Review of antibody Fv changes against a bacterial aminomethyltransferase C-terminal domain-containing protein

The target is an aminomethyltransferase C-terminal domain-containing protein from Bacteria.

Target sequence: MQGVQMAGKRLPLPGTKVYVEGREVGEVSSGVFSPMLDCGIAFAFVDSSIPLGTPCTLELRGRHEPATIVSKRFLKKAKS

Starting antibody Fv, heavy then light chain: VH: QVQLQESGPGLVKPSETLSLTCTVSGYSIAYVGYWNWIRQPFGKGLEWMGYINYNGNTNFNPSLKNRVTISRDTSKNQFSLKLSSVTAADTAVYYCARGRAAYEMDYWGQGTTVTVSS VL: DIQMTQSPSSLSASVGDRVTITCRASQDIYKFLNWYQQKPGKAPKLLIYYADYLQSGVPSRFSGSGSGTDYTFTISSLQPEDIATYFCQQARRLPLTFGGGTKLEIK

Predicted complex (target, then binder):
Amino acid sequence: MQGVQMAGKRLPLPGTKVYVEGREVGEVSSGVFSPMLDCGIAFAFVDSSIPLGTPCTLELRGRHEPATIVSKRFLKKAKS
Amino acid sequence: QVQLQESGPGLVKPSETLSLTCTVSGYSIAYVGYWNWIRQPFGKGLEWMGYINYNGNTNFNPSLKNRVTISRDTSKNQFSLKLSSVTAADTAVYYCARGRAAYEMDYWGQGTTVTVSS
Amino acid sequence: DIQMTQSPSSLSASVGDRVTITCRASQDIYKFLNWYQQKPGKAPKLLIYYADYLQSGVPSRFSGSGSGTDYTFTISSLQPEDIATYFCQQARRLPLTFGGGTKLEIK
């Protein structure tokens, strides 16, 4: 399980698919808006070969929104 | 509101080390984010120099990596740039910037001019 | 490294004109392309991210489009305060790289 930081403020819901270079690599397990970070954050099950810092997208309401694979440890501090 | 401000000497002699500090307010540099240095030589475009991220890990532009060091002091909420062995070609405006997810830079410092001259 | 070729390098247009600036990447960047405005003597300001998302607080006359290697930035109706140099920046791979810029002037 890894963290995901959204570029935007939309809340990623459980079941949201995670993509890298057009390939589905994972799925969101939980998400919340972080007032501290001023963006959406999530925990997701992601293919273990995907390094931290990898640009990704999440499919929200039929659109791909940009995000980054990040360490779950730092997201725990920012989870409201 | 997140604010960044560069500080450091505006004049550096050739062969010496350029040293700048970025002071961040309104957001902790230990939280998720990418803390970048970008420069703009006069008459040229923008050149990304590198970042230090929320974990303290660094990445540098390969064209500069043997001369560039980026460090941070989380207790002061500051991150710093050192560029060794400078020449006149390193004369530029230097910016610090916060990188968001997908490396877009949404907050920039005002920039500081560094002149390399004897 | 991913090279960004931005055109034109300069542009002169009248208030109310539609302005178009292009960037071409040397390889597919999967829409990881940002647009910045830099007014004289100031730092760049983020306008568009992920090719076509408008940054918060940016006027709606600014827009972006594109995919693959070809990306376009548009000002639908040029205003006097839009005098600036505009830059694209790819965010697909390190090192991050910028286009050469487009200096926009008003006649």

Every structure and every binding outcome below was computed, and none has been tested in the laboratory. Antibody residues carry the prefix H: (heavy chain) or L: (light chain) and are counted straight along each chain; residues without a prefix belong to the target.

1. The first round made the change H:Y31M in the starting design, which was the running best at that point. H:Y31 sits in the first heavy-chain loop, CDR-H1, where its ring lay against M36 and L37. The model suggests that H:Y31M leaves affinity for the target about where it was, so the starting design stayed in place. The methionine covered the same two residues, while H:A101 lost its contact with M6. One greasy side chain probably stood in for another on a nonpolar patch.

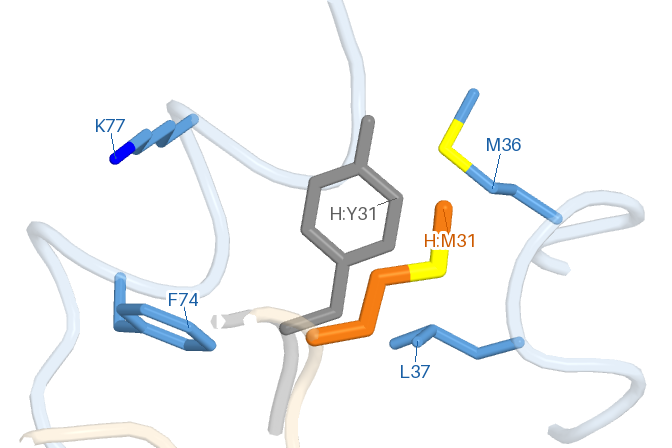
H:Y31M near target residues M36, L37, F74 and K77, with the old side chain in gray, the new one in orange and the target in blue. Dashes in these pictures mark polar contacts in a single prediction; the description keeps to bonds found in a majority of the models.

2. The next change was L:F32H, in CDR-L1 of the light chain. The phenylalanine packed against P55 and C56. Against the target, the L:F32H variant was predicted to perform far worse than the running best, and it was dropped. The model could not place the histidine reliably, so no new contacts can be read. Histidine is also aromatic, but it is smaller and more polar, which probably suits this mostly nonpolar spot less well.

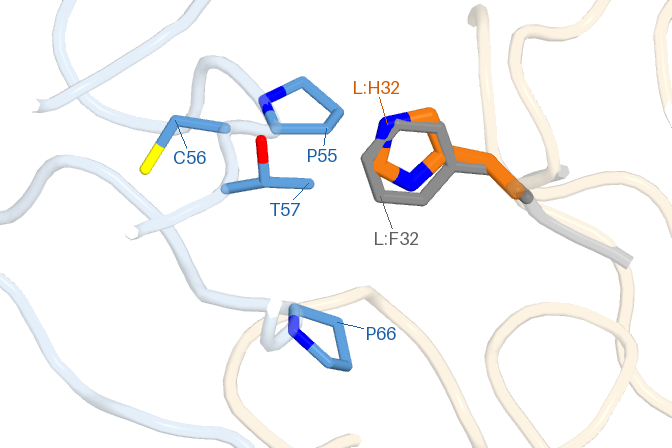
L:F32H beside target residues P55, C56, T57 and P66.

3. This round made the change H:Y103W in CDR-H3, the third heavy-chain loop. The tyrosine did two jobs: its side chain hydrogen-bonded to the backbone of G53, and its ring rested on P55. When H:Y103W was introduced into the running best, predicted binding to the target was severely weakened, and the tyrosine was kept. The tryptophan had no dependable position in the model. Its larger side chain probably could not take over both jobs in the same space.

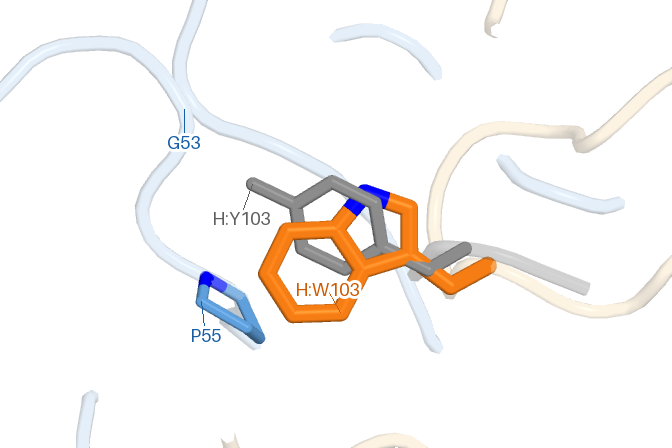
H:Y103W beside target residues G53 and P55.

4. Attention returned to CDR-H1 with H:Y31N, again replacing the tyrosine that lay on M36 and L37. The model suggests that H:Y31N leaves affinity for the target roughly where it was, and the running best did not change. The asparagine touched L37 and L75 instead. Two contacts elsewhere disappeared, H:Y54 with V70 and H:A101 with M6. Since a greasy and a small polar replacement both came out level, this position probably contributes little that depends on its exact side chain.

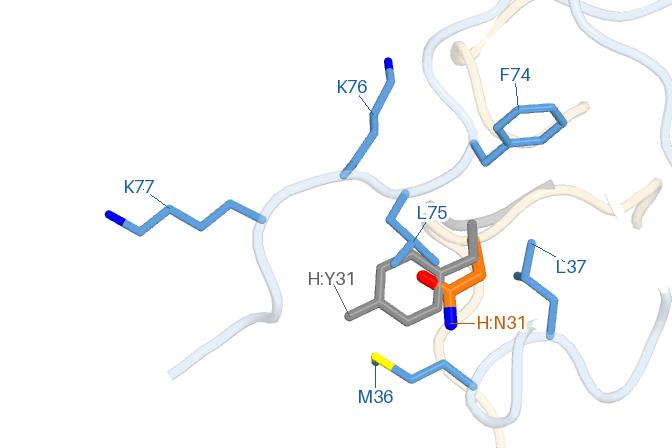
H:Y31N near target residues M36, L37, F74, L75, K76 and K77.

5. L:Y49F altered a framework residue next to CDR-L2. The tyrosine packed on A7 and P66, and the change removes only its hydroxyl group. Against the target, the L:Y49F variant was predicted to perform worse than the running best, so it was not carried forward. The phenylalanine could not be positioned with confidence. The hydroxyl therefore seems to matter, although the original contacts show only packing and do not explain how.

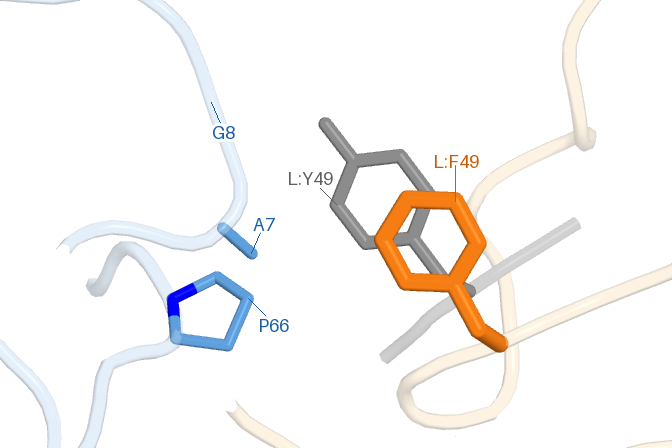
L:Y49F beside target residues A7, G8 and P66.

6. L:F32Y was the reverse kind of change, adding a hydroxyl to the CDR-L1 ring that packed on P55 and C56. When L:F32Y was introduced into the running best, predicted binding to the target was greatly weakened, and the phenylalanine stayed. Once more the new side chain had no trustworthy placement. With the aromatic ring retained, the likely problem is the added polar group, which the site does not seem to accommodate.

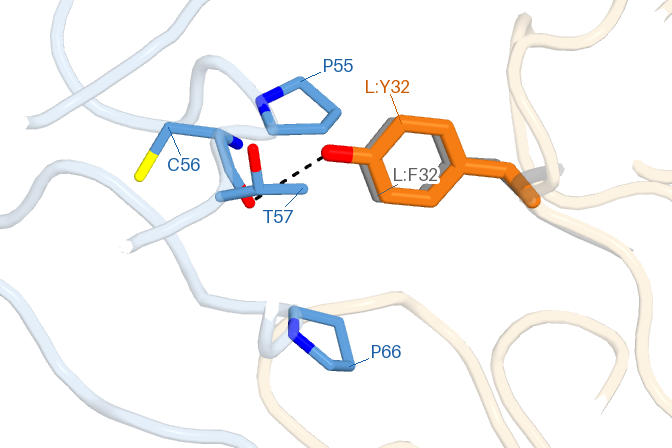
L:F32Y beside target residues P55, C56, T57 and P66.

7. H:Y103L tested a smaller, purely nonpolar side chain at the CDR-H3 position that bonded to the backbone of G53 and packed on P55. The model suggests that H:Y103L leaves affinity for the target far lower than before, and the running best stood. No reliable contacts could be assigned to the leucine. Its side chain cannot form a hydrogen bond, so even good packing on P55 would probably have replaced only part of what the tyrosine did.

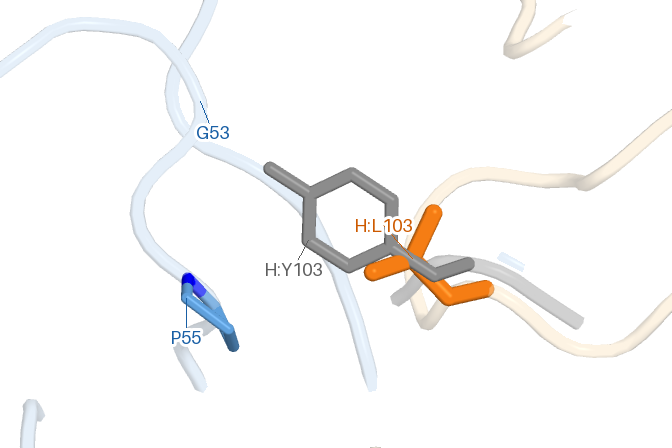
H:Y103L beside target residues G53 and P55.

8. H:N55S shortened a side chain in CDR-H2, the second heavy-chain loop, where the asparagine packed on F74. Against the target, the H:N55S variant was predicted to perform better than the running best, and it became the new running best. The serine still packed on F74, and no other contact was gained or lost. The contacts therefore do not explain the gain; a smaller polar group may simply fit more comfortably beside the phenylalanine.

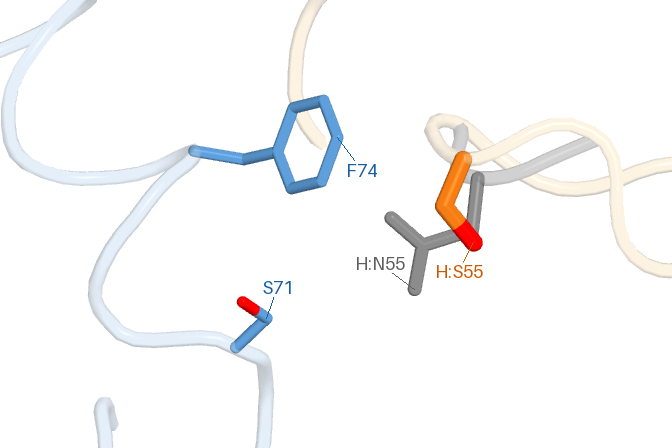
H:N55S beside target residues S71 and F74.

9. With H:S55 in place, the next change was L:F32K, putting a long, positively charged chain where the phenylalanine covered P55 and C56. When L:F32K was introduced into the running best, predicted binding to the target was badly weakened, and the change was discarded. The model gave no dependable pose for the lysine. A charged group is probably costly here, because neither P55 nor C56 offers it an opposite charge.

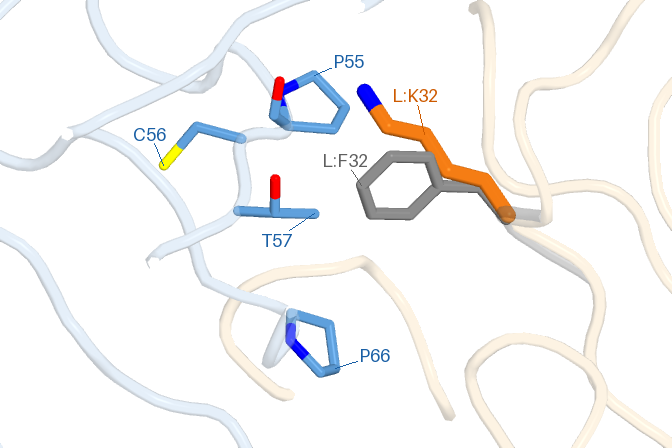
L:F32K laid onto the earlier design's pose, beside target residues P55, C56, T57 and P66.

10. H:Y34R fell at the end of CDR-H1. The tyrosine made only light contact with G53, T68 and V70. The model suggests that H:Y34R leaves affinity for the target much lower than before, so the tyrosine was retained. The arginine kept only a slight contact with T68, and both H:V32 and H:Y54 lost their packing on V70. The long charged side chain probably disturbed its neighbors, which would make this residue more important than its own contacts imply.

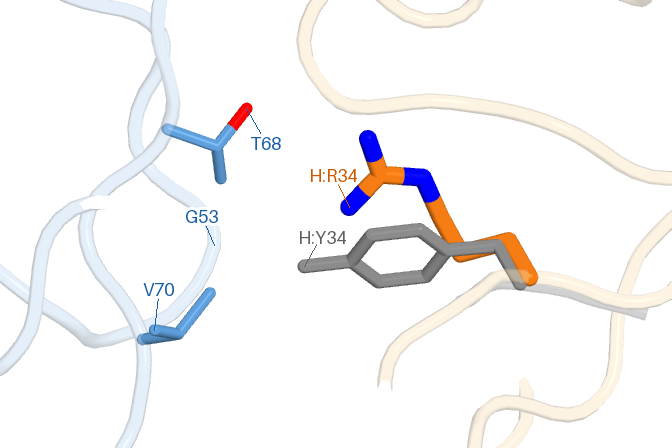
H:Y34R beside target residues G53, T68 and V70.

11. H:G33N gave a side chain to a CDR-H1 glycine that had no steady contact with the target. Against the target, the H:G33N variant was predicted to perform better than the running best, and it was carried forward alongside H:S55. The asparagine came just within reach of Q5, and the backbone of the neighboring H:V32 gained a hydrogen bond to Q5. A small polar side chain probably suits the polar glutamine.

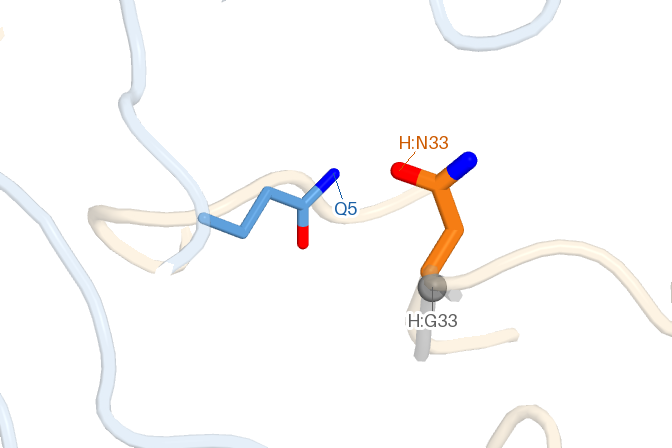
H:G33N beside target residue Q5.

12. H:N33W then replaced that new asparagine, which lightly touched Q5, with the largest of the natural side chains. When H:N33W was introduced into the running best, predicted binding to the target was heavily weakened, and H:N33 was kept. The tryptophan did pack on Q5 and C39. In exchange, H:V32 lost its backbone hydrogen bond to Q5 and its packing on V70, and H:Y27 lost L37. The bulk probably pushed the rest of the loop out of place.

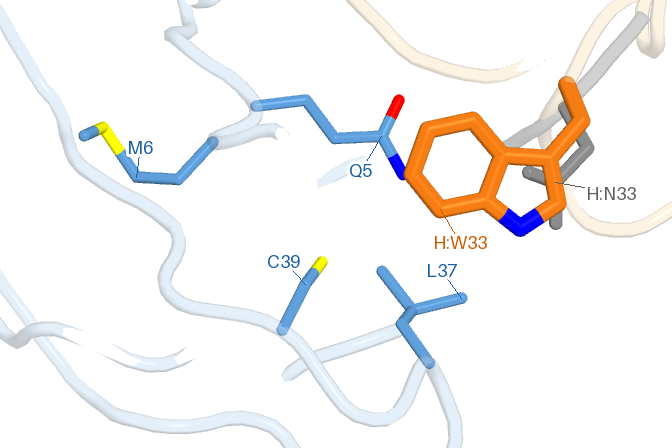
H:N33W beside target residues Q5, M6, L37 and C39.

13. H:N53D introduced a negative charge in CDR-H2, at a position with no steady contact with the target. The model suggests that H:N53D leaves affinity for the target about where it was, and the running best was unchanged. The aspartate made no steady contact either. The charge probably sits too far from the target to matter much.

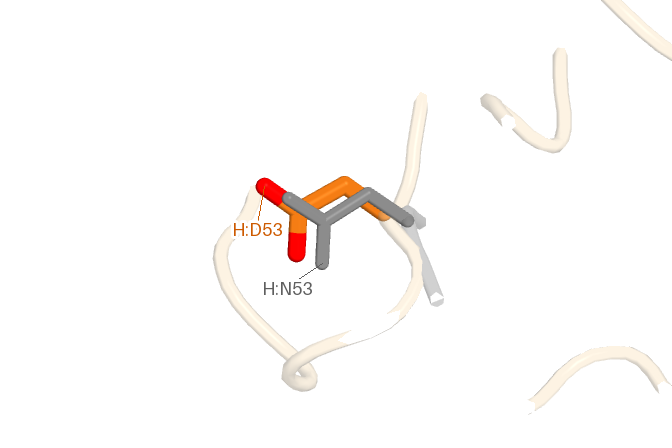
H:N53D, with no target residue close enough to be drawn.

14. H:A30T enlarged another CDR-H1 residue that had no steady contact with the target. Against the target, the H:A30T variant was predicted to perform on par with the running best, so the alanine remained. The threonine only grazed F74. So slight a contact at the edge of the interface probably adds little.

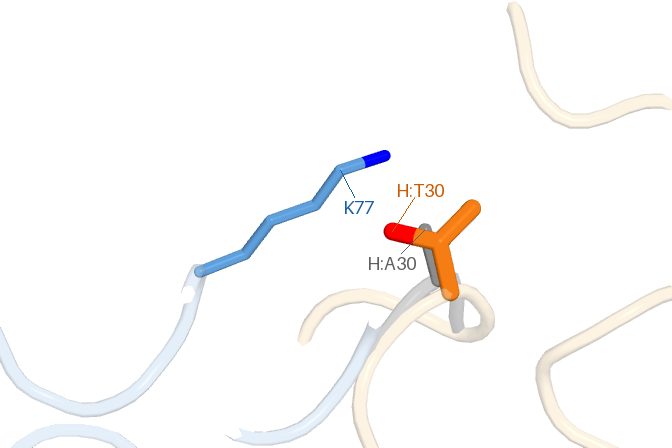
H:A30T near target residue K77.

15. L:Y50T cut back a large aromatic residue in CDR-L2 that packed on T57 and P66. When L:Y50T was introduced into the running best, predicted binding to the target was drastically weakened, and the tyrosine was kept. The threonine could not be placed with any confidence. It is much smaller and has no ring, so it probably cannot cover the same surface.

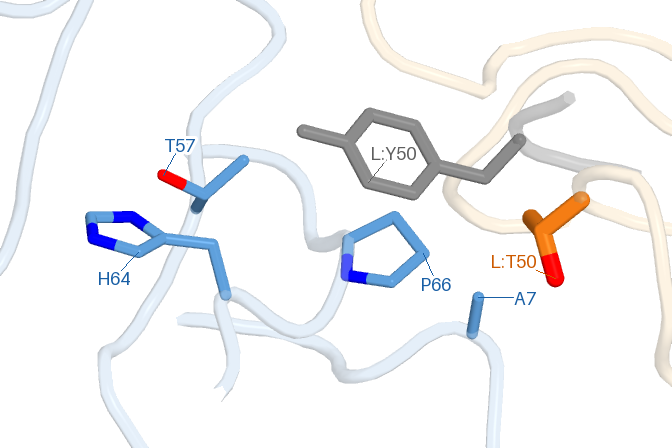
L:Y50T beside target residues A7, T57, H64 and P66.

16. L:F32M kept the CDR-L1 position nonpolar but exchanged the ring on P55 and C56 for a flexible chain. The model suggests that L:F32M leaves affinity for the target far lower than before, and the phenylalanine stayed. The methionine's position was again too uncertain to read. Greasiness alone is apparently not enough here; the flat aromatic ring probably matters as well.

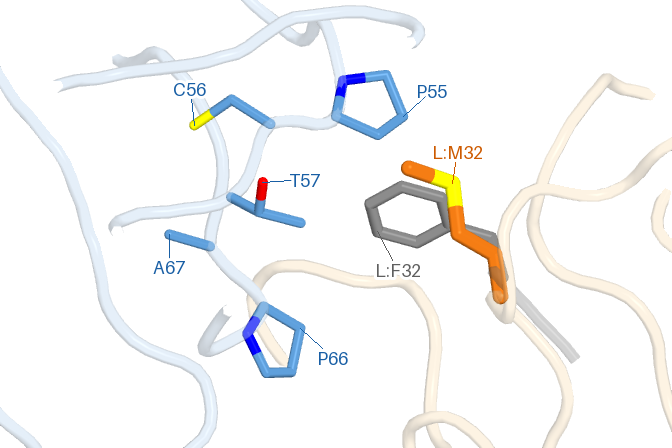
L:F32M beside target residues P55, C56, T57, P66 and A67.

17. H:E104A removed a negatively charged side chain from CDR-H3, where the glutamate only brushed A7. Against the target, the H:E104A variant was predicted to perform better than the running best, and it replaced it. The alanine made no steady contact. Around it, H:R100 exchanged side-chain hydrogen bonds to the backbones of L37 and D38 for one to the backbone of A7, and the backbone hydrogen bond to T68 passed from H:A101 to H:A102. This reshuffle does not clearly explain the gain, though losing a charge that had no visible partner may have helped.

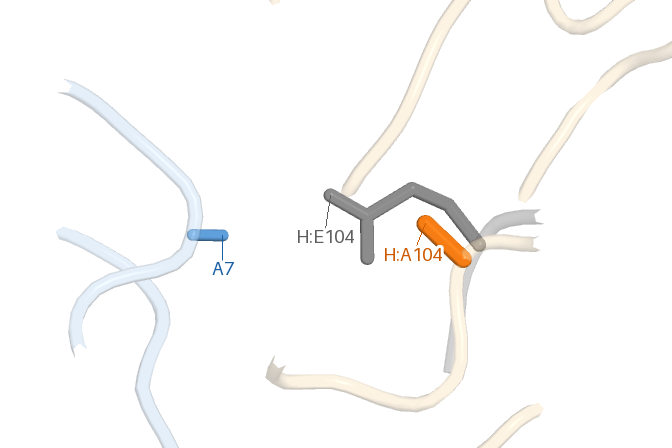
H:E104A beside target residue A7.

The overall best design is therefore the start plus H:N55S, H:G33N and H:E104A, and it is predicted to bind far better than the start.

Final antibody Fv, heavy then light chain: VH: QVQLQESGPGLVKPSETLSLTCTVSGYSIAYVNYWNWIRQPFGKGLEWMGYINYSGNTNFNPSLKNRVTISRDTSKNQFSLKLSSVTAADTAVYYCARGRAAYAMDYWGQGTTVTVSS VL: DIQMTQSPSSLSASVGDRVTITCRASQDIYKFLNWYQQKPGKAPKLLIYYADYLQSGVPSRFSGSGSGTDYTFTISSLQPEDIATYFCQQARRLPLTFGGGTKLEIK

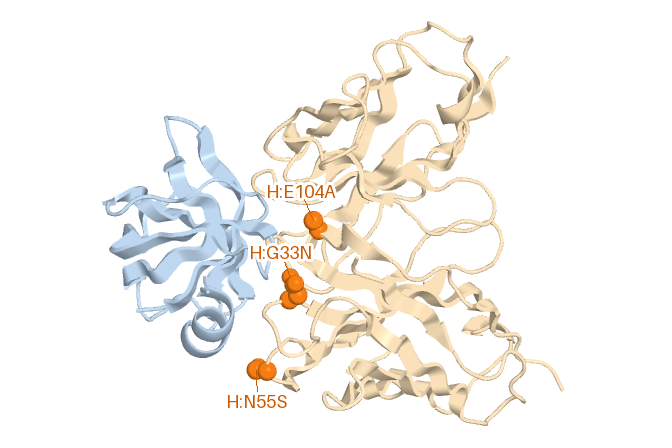
The whole final complex, with the target in pale blue, the antibody in pale orange and the changed side chains as orange spheres.

What this target wants from a binder, as far as these predictions go, is a set of well-fitted aromatic side chains with small, uncharged groups between them. The predictions favor a plain phenylalanine at L:32 against P55 and C56: histidine, tyrosine, lysine and methionine all came out far worse. They favor tyrosine at H:103, where it bonds to the backbone of G53 and packs on P55, and where neither tryptophan nor leucine could replace it. Tyrosine is also preferred at L:50 over threonine, at L:49 over phenylalanine and at H:34 over arginine, with a single alternative tried at each.

Near Q5, H:33 favors asparagine over glycine, and tryptophan there should be avoided. Beside F74, serine at H:55 was predicted to do better than asparagine, and at H:104 alanine did better than glutamate, though the contacts settle neither reason. H:31, H:53 and H:30 tolerated the changes tried, so they are less promising places to look for gains.

The final model also pairs L:D52 with R63 and L:R92 with E21, each a match of opposite charges, and rests H:Y54 on V70, S71 and F74. None of these was varied, so keeping them is a sensible default rather than a tested lesson.